# Mutating an antibody Fv against a ferritin-like protein

The target was a ferritin-like domain-containing protein from Alphaproteobacteria.

Target sequence: MTRSTDDVLRDVFIAGLKNAHGVEHQALALIDRQLDRLKNYDDVAARLREHRGETETQIERLESILGQFDESASGLKDAAMTMSGNLAALGHTFADDEILKNSFANFAFENFEVASYKSLIVLAKNGGFSSVMDPLAETLGEEEAMAAWVDENLAALTEKYVTLKAAGEKASR

Starting Fv, with heavy (H:) and light (L:) chains each numbered sequentially: VH: QVQLVQSGAEVKKPGASVKVSCKASGYTFTDRSIHWVRQAPGQGLEWMGYILPEFDYEKYNEKFKGKATMTSDTSASTAYMELSSLRSDDTAVYYCARDAAQVPPILEYWGQGTTVTVSS VL: DIVMTQSPSTLSASVGDRVTITCKASQSIFSSLAWYQQKPGKAPKLLISDAKRLQSGVPSRFSGSGSGTEFTLTISSLQPDDFATYFCQQRKSLPATFGQGTKLEIK

A model of the two together, with the target as the first chain:
Amino acid sequence: MTRSTDDVLRDVFIAGLKNAHGVEHQALALIDRQLDRLKNYDDVAARLREHRGETETQIERLESILGQFDESASGLKDAAMTMSGNLAALGHTFADDEILKNSFANFAFENFEVASYKSLIVLAKNGGFSSVMDPLAETLGEEEAMAAWVDENLAALTEKYVTLKAAGEKASR
Amino acid sequence: QVQLVQSGAEVKKPGASVKVSCKASGYTFTDRSIHWVRQAPGQGLEWMGYILPEFDYEKYNEKFKGKATMTSDTSASTAYMELSSLRSDDTAVYYCARDAAQVPPILEYWGQGTTVTVSS
Amino acid sequence: DIVMTQSPSTLSASVGDRVTITCKASQSIFSSLAWYQQKPGKAPKLLISDAKRLQSGVPSRFSGSGSGTEFTLTISSLQPDDFATYFCQQRKSLPATFGQGTKLEIK
């Protein structure tokens, strides 16, 4: 027995929202672990603090959207956590170049989120869920901005790492 | 290589409407937002809103809700902005602009502008 | 809405001078600021993104600095091509807002 396209769109959308909610909580954890360790990269720390605030707001937006579908975020977390958890684990290394590896992990994680929110927007549009378009587009813009910041900051970050390392200073973090 | 080419100048009477076009080339049209910015004579720049052609989604500056309608035609790689119920204080140059990267709204590429003059 | 306030509104200077234009945000925008140059009859041209990142093809005499609520655009040695109007723009939140502009005139 086949399901209607509208029923499938709704179910896939709700599952995607629940998955995104879990991923945002992993993003908070990844940001917090980096902030706890950063010492010599104040511009990275500043941007991560800003993005942490954006991420908290993104969680609130997802919970509000789920509420419109009579869904809650509680009990949601298992399916999305494996993929984003693997990305987050890249940021847990105690390597000599921890700051660079964290930047690589941040870039990958943010682009995963960009793709996730683009998919959610397509589902919302095709499902006729017009009331949720604004908060999803707002989150997409924030994730794209963070991804671009990480990308564009990488050259300066790499040069600073080499400079600190050559000076015998603590370069890893 | 990225180009935004806008439609020509318009002279309109109060109460009329005008539709400005912005044809994009040199990139995949659906990959970036198109923003609209106005500049009244002798004045600064005012952001009006944007459209995401990929999703046919538009967001307006609250000041221009009901005045401006933004649309796009992805098959023609063209964005449009229609201004309704024109008044003399709608006289301005209207620009379309595209963001610089994945990060809206840094506006790296601009159209040449379309002058709209509203006079009785 | 985040209000962007530029100063000065008009600046007179000579070729070779060092000039500084200031932009102040009504609340923290972190580094989410762009600078544009506009010549009469032309569209604005992006000079600097993210407060300090110089765009490709923009001369190195242009530099940006600041974070939070106060930002500066500096031209280290003014050239004839630099006489124009300069705008800052915040991109932290919608609506995106511009400063009122600073007209840089030849003395």

All structures and outcomes below were computed, not measured in the laboratory.

## Trial 1: H:p.Pro104Leu, L:p.Ile29Thr and L:p.Phe30Ile

L:Phe30 rested against target Glu50, which L:Ile29 only grazed, and H:Pro104 had no stable contact. By the model, the variant was less likely to bind than the starting design, which remained the parent. It could not be placed reliably on the target, so no contacts explained the result.

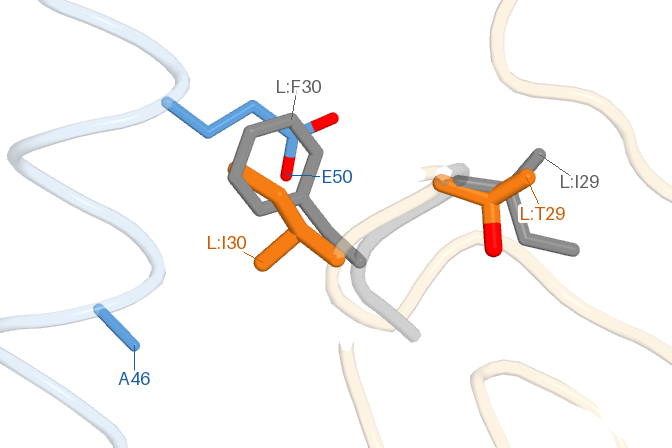
L:p.Phe30Ile and L:p.Ile29Thr near target Ala46 and Glu50, with old side chains gray, new ones orange and target residues blue. Dashes in these pictures mark polar contacts in a single prediction; the text goes by what most predictions agree on, which may be fewer bonds.

## Trial 2: H:p.Lys59Leu, H:p.Val103Ile and L:p.Ile29Val

H:Lys59 formed a salt bridge with target Asp134, H:Val103 had no lasting partner, and L:Ile29 brushed target Glu50. The model rated this variant far less likely to bind, and the parent stayed. No dependable pose emerged. Leucine cannot form a salt bridge, which may have contributed.

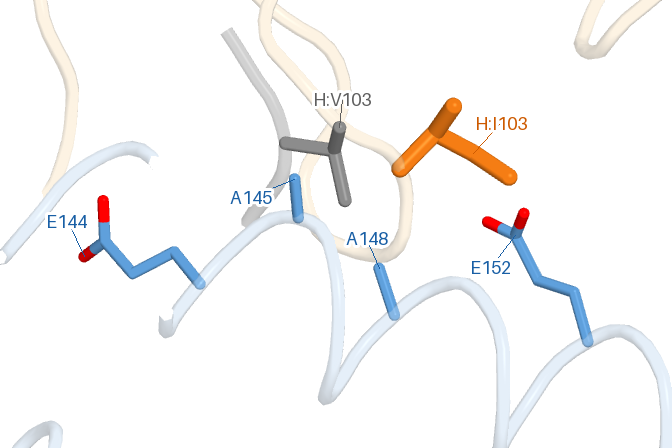
H:p.Val103Ile overlaid on the parent's pose, with target Glu144, Ala145, Ala148 and Glu152.

## Trial 3: H:p.Asp56Asn, H:p.Val103Ile and L:p.Asp50Leu

H:Asp56 lightly touched target Lys125, H:Val103 lacked a regular contact, and L:Asp50 sat near the similarly charged target Glu152. Predicted binding became far less likely, and the mutations were dropped. The pose was uncertain, leaving the cause unexplained. Removing a possible repulsion was not enough in this combination.

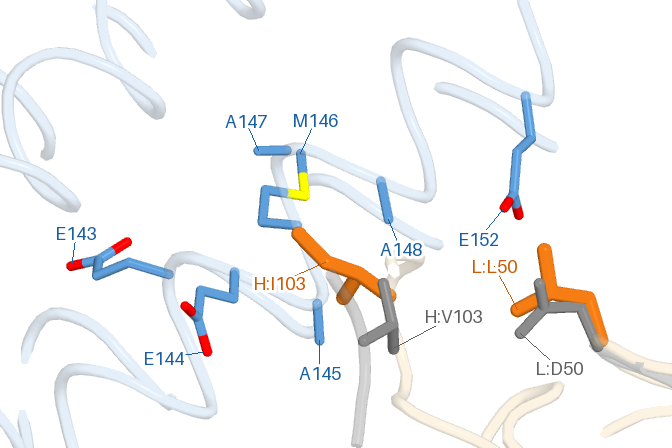
H:p.Val103Ile and L:p.Asp50Leu overlaid on the parent's pose, with target Glu143 through Ala148 and Glu152.

## Trial 4: H:p.Leu52Lys, H:p.Gln102Ser and H:p.Pro104Arg

Of the replaced residues, only H:Gln102 reached the target, grazing its Glu144. The variant was more likely to bind, by the model, and became the parent.

H:Lys52 formed a salt bridge with target Glu144, and the H:Phe55 backbone gained a hydrogen bond to target Lys125. H:Ser102 and H:Arg104 made no consistent contacts. Pairing a positive charge with the glutamate was the likeliest benefit, though it was not tested alone.

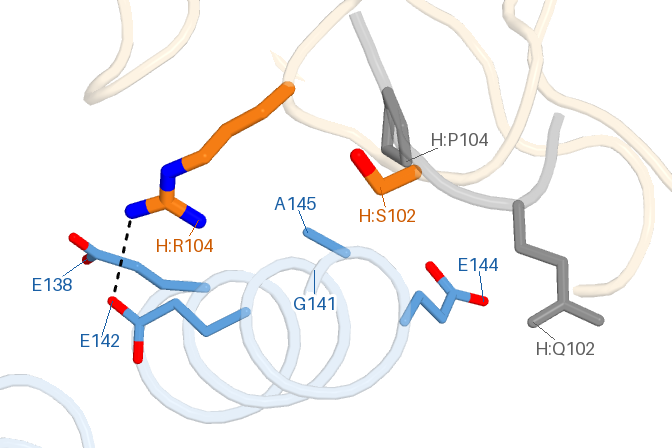
H:p.Gln102Ser and H:p.Pro104Arg near target Glu138, Gly141, Glu142, Glu144 and Ala145, with the old binder overlaid on the new pose.

## Trial 5: H:p.Phe55Val, H:p.Ala100His and L:p.Phe30Asp

H:Phe55 lay against target Lys118, Ile121 and Val122, and L:Phe30 against target Glu50, while H:Ala100 had no stable partner. The model judged binding less likely, so the parent was retained.

H:His100 hydrogen-bonded to target Glu152, but H:Val55 did not reach target Val122, and L:Lys92 lost its salt bridge with target Glu54. L:Asp30 put a negative charge beside target Glu50. Repulsion and reduced packing plausibly outweighed the gains.

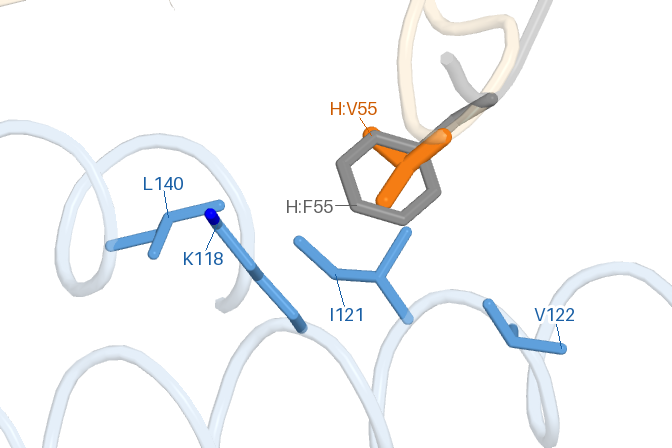
H:p.Phe55Val with target Lys118, Ile121, Val122 and Leu140.

## Trial 6: H:p.Thr28Ile and H:p.Phe55Val

H:Thr28 made no lasting contact, while H:Phe55 covered the same patch and bonded through its backbone to target Lys125. This pair was computed to be less likely to bind and was discarded.

H:Val55 touched only target Ile121, although H:Asp56 gained a salt bridge with target Lys125. Since H:Ile28 also had no partner, losing the ring's broad contact was the probable cost in this pose.

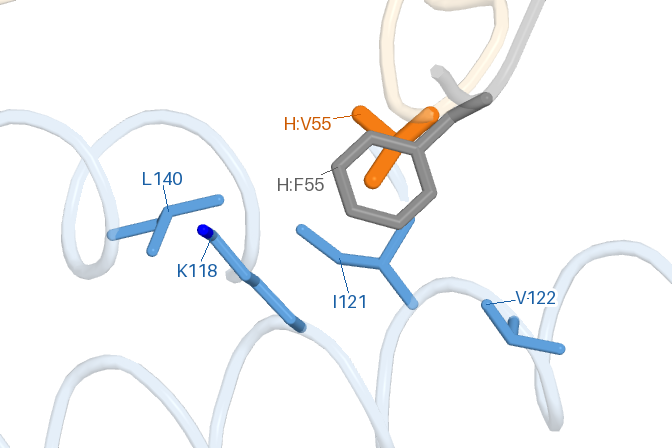
H:p.Phe55Val beside target Lys118, Ile121, Val122 and Leu140.

## Trial 7: H:p.Glu54Ser, H:p.Ala100His and H:p.Pro105Phe

H:Glu54 held a salt bridge with target Lys118, whereas H:Ala100 and H:Pro105 had no settled contacts. The model found the variant more likely to bind, making it the parent.

The salt bridge disappeared and the pose shifted. H:Phe55 traded target Lys118 and Val122 for Met133 and Ala137, H:Ser102 met target Trp149, and L:Phe30 left target Glu50. Among the new residues, only H:His100 even brushed the target, at Glu152, so the benefit probably came indirectly from repositioning.

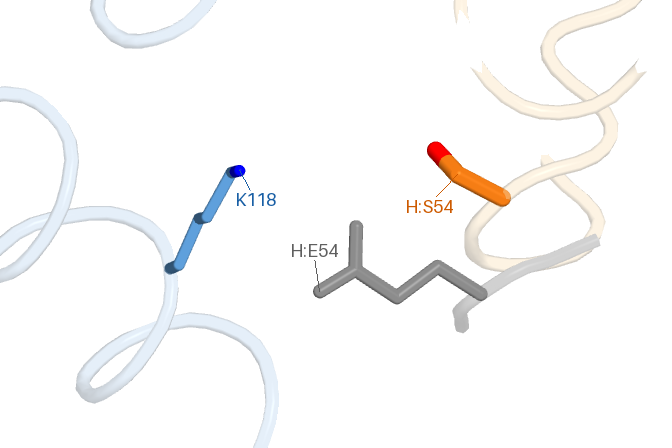
H:p.Glu54Ser with target Lys118.

## Trial 8: H:p.Lys52Asn and H:p.Phe105Lys

H:Lys52 paired with target Glu144, and H:Phe105 had no regular partner. By the model, binding was far less likely, and the parent stood.

H:Asn52 lost the salt bridge, while others formed from H:Lys105 to target Glu138, H:Arg104 to target Glu142, and L:Arg53 to target Glu152. A bridge's location seemingly mattered more than adding others, though H:Phe105 may also have supported its loop.

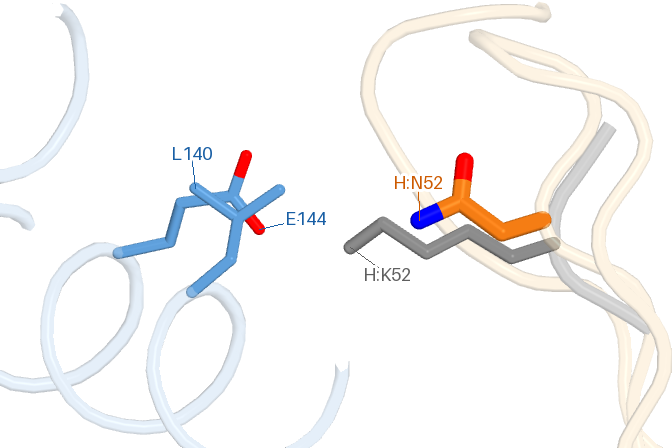
H:p.Lys52Asn with target Leu140 and Glu144.

## Trial 9: H:p.Asp56Gly, H:p.Ser102Leu and L:p.Arg53Leu

H:Ser102, in CDR-H3, nestled against target Ala148 and Trp149 and hydrogen-bonded to target Glu152. H:Asp56 skimmed target Lys125, as L:Arg53 did target Trp149. The variant came out far less likely to bind in the model and was set aside.

Its placement was unreliable. Leucine is bulkier than serine and has no hydroxyl, so crowding and a lost hydrogen bond were possible causes.

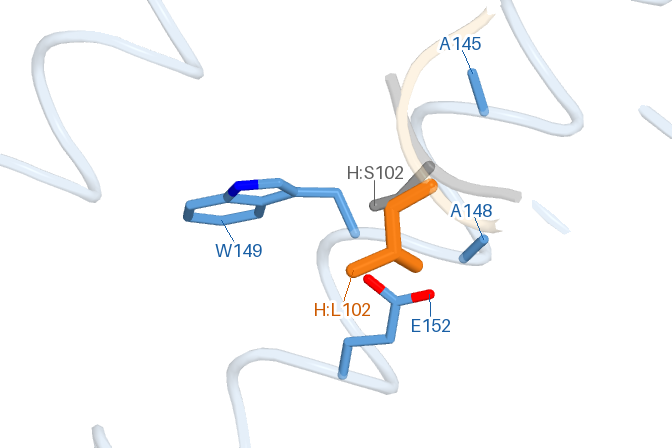
H:p.Ser102Leu overlaid on the parent's pose, with target Ala145, Ala148, Trp149 and Glu152.

## Trial 10: H:p.Lys52Gln, L:p.Ser32Gly and L:p.Arg91Lys

H:Lys52 bridged to target Glu144, and L:Arg91 to target Glu50, which L:Ser32 just reached. These mutations made predicted binding less likely and were not kept.

L:Lys91 preserved its salt bridge, but H:Gln52 and L:Gly32 had no stable contacts. As in trial 8, the loss of the positive charge facing target Glu144 was a reasonable suspect.

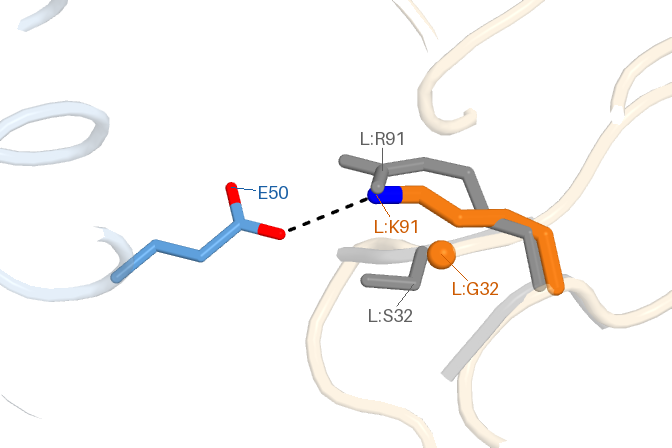
L:p.Arg91Lys and L:p.Ser32Gly with target Glu50.

## Trial 11: H:p.Ser102Thr and L:p.Arg91Lys

H:Ser102 hydrogen-bonded to target Glu152, and L:Arg91 paired with target Glu50. The model considered the variant far less likely to bind, leaving the parent unchanged.

H:Thr102 pressed against target Ala148, Trp149 and Glu152 without the hydrogen bond. L:Lys91 kept its bridge, while L:Asp50 came near the similarly charged target Glu50. Threonine's extra methyl group may have misdirected the hydroxyl, but L:p.Arg91Lys, shared with trial 10, could also have contributed.

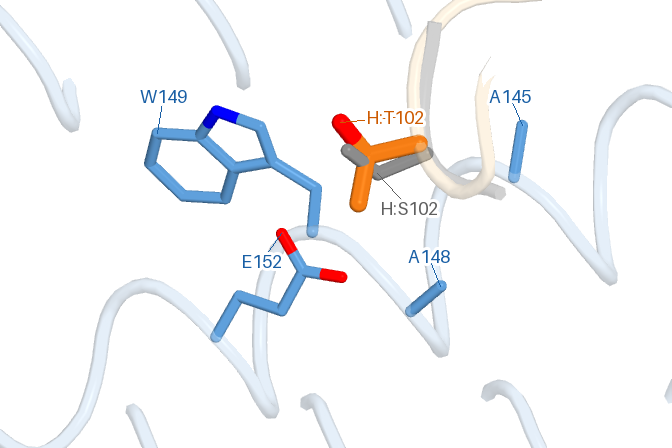
H:p.Ser102Thr with target Ala145, Ala148, Trp149 and Glu152.

## Trial 12: H:p.Phe55Val and L:p.Ser32Tyr

H:Phe55 now lay against target Ile121, Met133, Ala137 and Leu140, and L:Ser32 scarcely met target Glu50. Binding was more likely, by the model, and the variant became the parent.

H:Val55 contacted target Lys118, Ile121 and Leu140, and H:Asp56 took over the backbone hydrogen bond to target Lys125. The longer L:Tyr32 leaned on target Glu50 and hydrogen-bonded to it. Valine had accompanied setbacks in trials 5 and 6, so perhaps the shifted pose suited it, or tyrosine covered its cost.

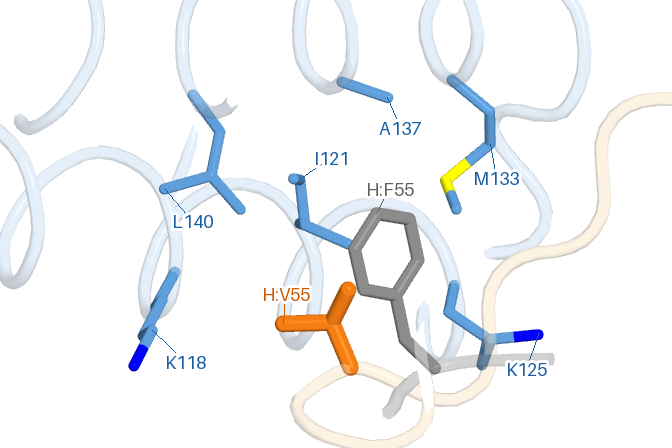
H:p.Phe55Val with target Lys118, Ile121, Lys125, Met133, Ala137 and Leu140.

## Trial 13: H:p.Asp56Gln, H:p.Ser102Lys and H:p.Arg104Ser

The H:Asp56 backbone bonded to target Lys125, and H:Ser102 to target Glu152. H:Arg104 stretched along target Gly141, Glu142 and Ala145 and formed a salt bridge with target Glu138. Far less likely to bind according to the model, this variant was dropped.

It had no trustworthy pose. Losing arginine's reach and charge while enlarging H:Ser102 may have disrupted the fit of CDR-H3.

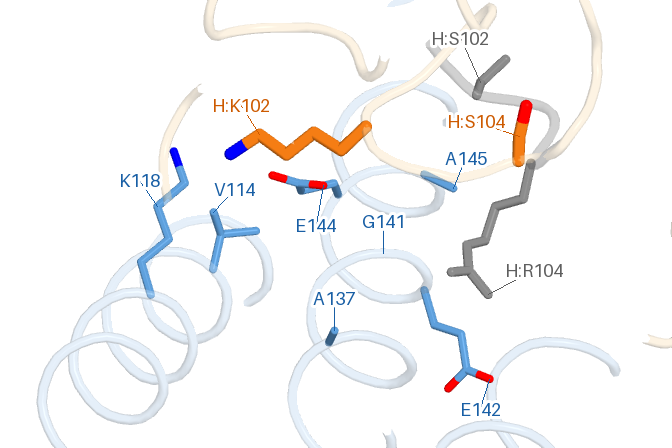
H:p.Arg104Ser and H:p.Ser102Lys overlaid on the parent's pose, with target residues including Gly141, Glu142, Glu144 and Ala145.

## Trial 14: H:p.Ser33Asp, H:p.Glu108Asp and L:p.Tyr32Lys

L:Tyr32 touched and hydrogen-bonded to target Glu50, while H:Ser33 and H:Glu108 lacked persistent contacts. The model rated the variant more likely to bind, and all three mutations were kept.

L:Lys32 formed a salt bridge with target Glu50, H:Asp33 sat near the negative target Glu144, and H:Asp108 found no partner. The new charge pair plausibly outweighed the repulsion, although no mutation was isolated.

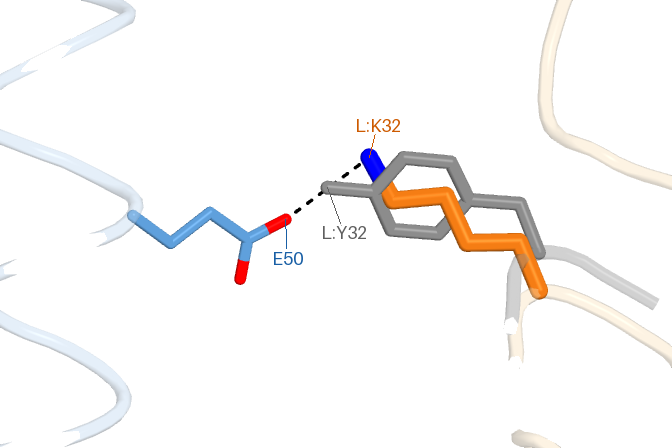
L:p.Tyr32Lys with target Glu50.

## The final design and what this target wants

The best design came from trial 14 and also carried the mutations of trials 4, 7 and 12. By the model, it was far more likely to bind than the start, with a confidently predicted interface.

Final sequence: VH: QVQLVQSGAEVKKPGASVKVSCKASGYTFTDRDIHWVRQAPGQGLEWMGYIKPSVDYEKYNEKFKGKATMTSDTSASTAYMELSSLRSDDTAVYYCARDHASVRFILDYWGQGTTVTVSS VL: DIVMTQSPSTLSASVGDRVTITCKASQSIFSKLAWYQQKPGKAPKLLISDAKRLQSGVPSRFSGSGSGTEFTLTISSLQPDDFATYFCQQRKSLPATFGQGTKLEIK

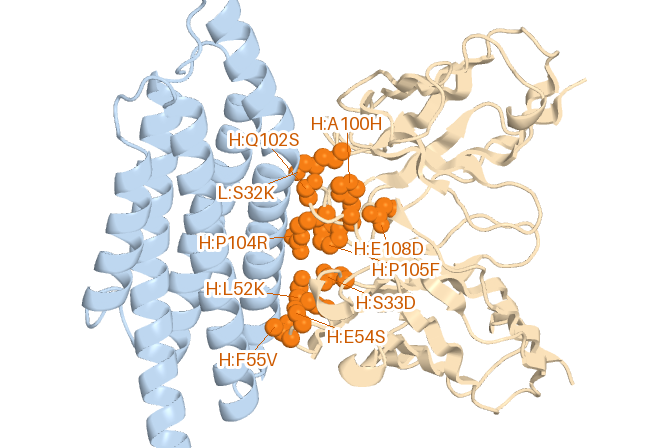
The final complex, with the target pale blue, the binder pale orange and side chains differing from the start as orange spheres.

The predictions favored positive side chains facing particular glutamates on the target's helices: H:Lys52 at Glu144 and L:Lys32 at Glu50. In CDR-H3, they favored the long H:Arg104 along target Gly141, Glu142 and Ala145, and the small, hydrogen-bonding H:Ser102 beside target Ala148, Trp149 and Glu152.

CDR-H2 supplied the remaining contacts. Hydrophobic H:Val55 sat on target Lys118, Ile121 and Leu140, with the preferred size possibly depending on pose. Acidic H:Asp56 paired with target Lys125, and aromatic H:Tyr57 covered target Met133, Asp134 and Ala137.

The predictions disfavored combinations that neutralized H:Lys52, enlarged H:Ser102, shortened H:Arg104 or placed an acid beside target Glu50. Because mutations always came in groups, these preferences remained inferences about individual positions.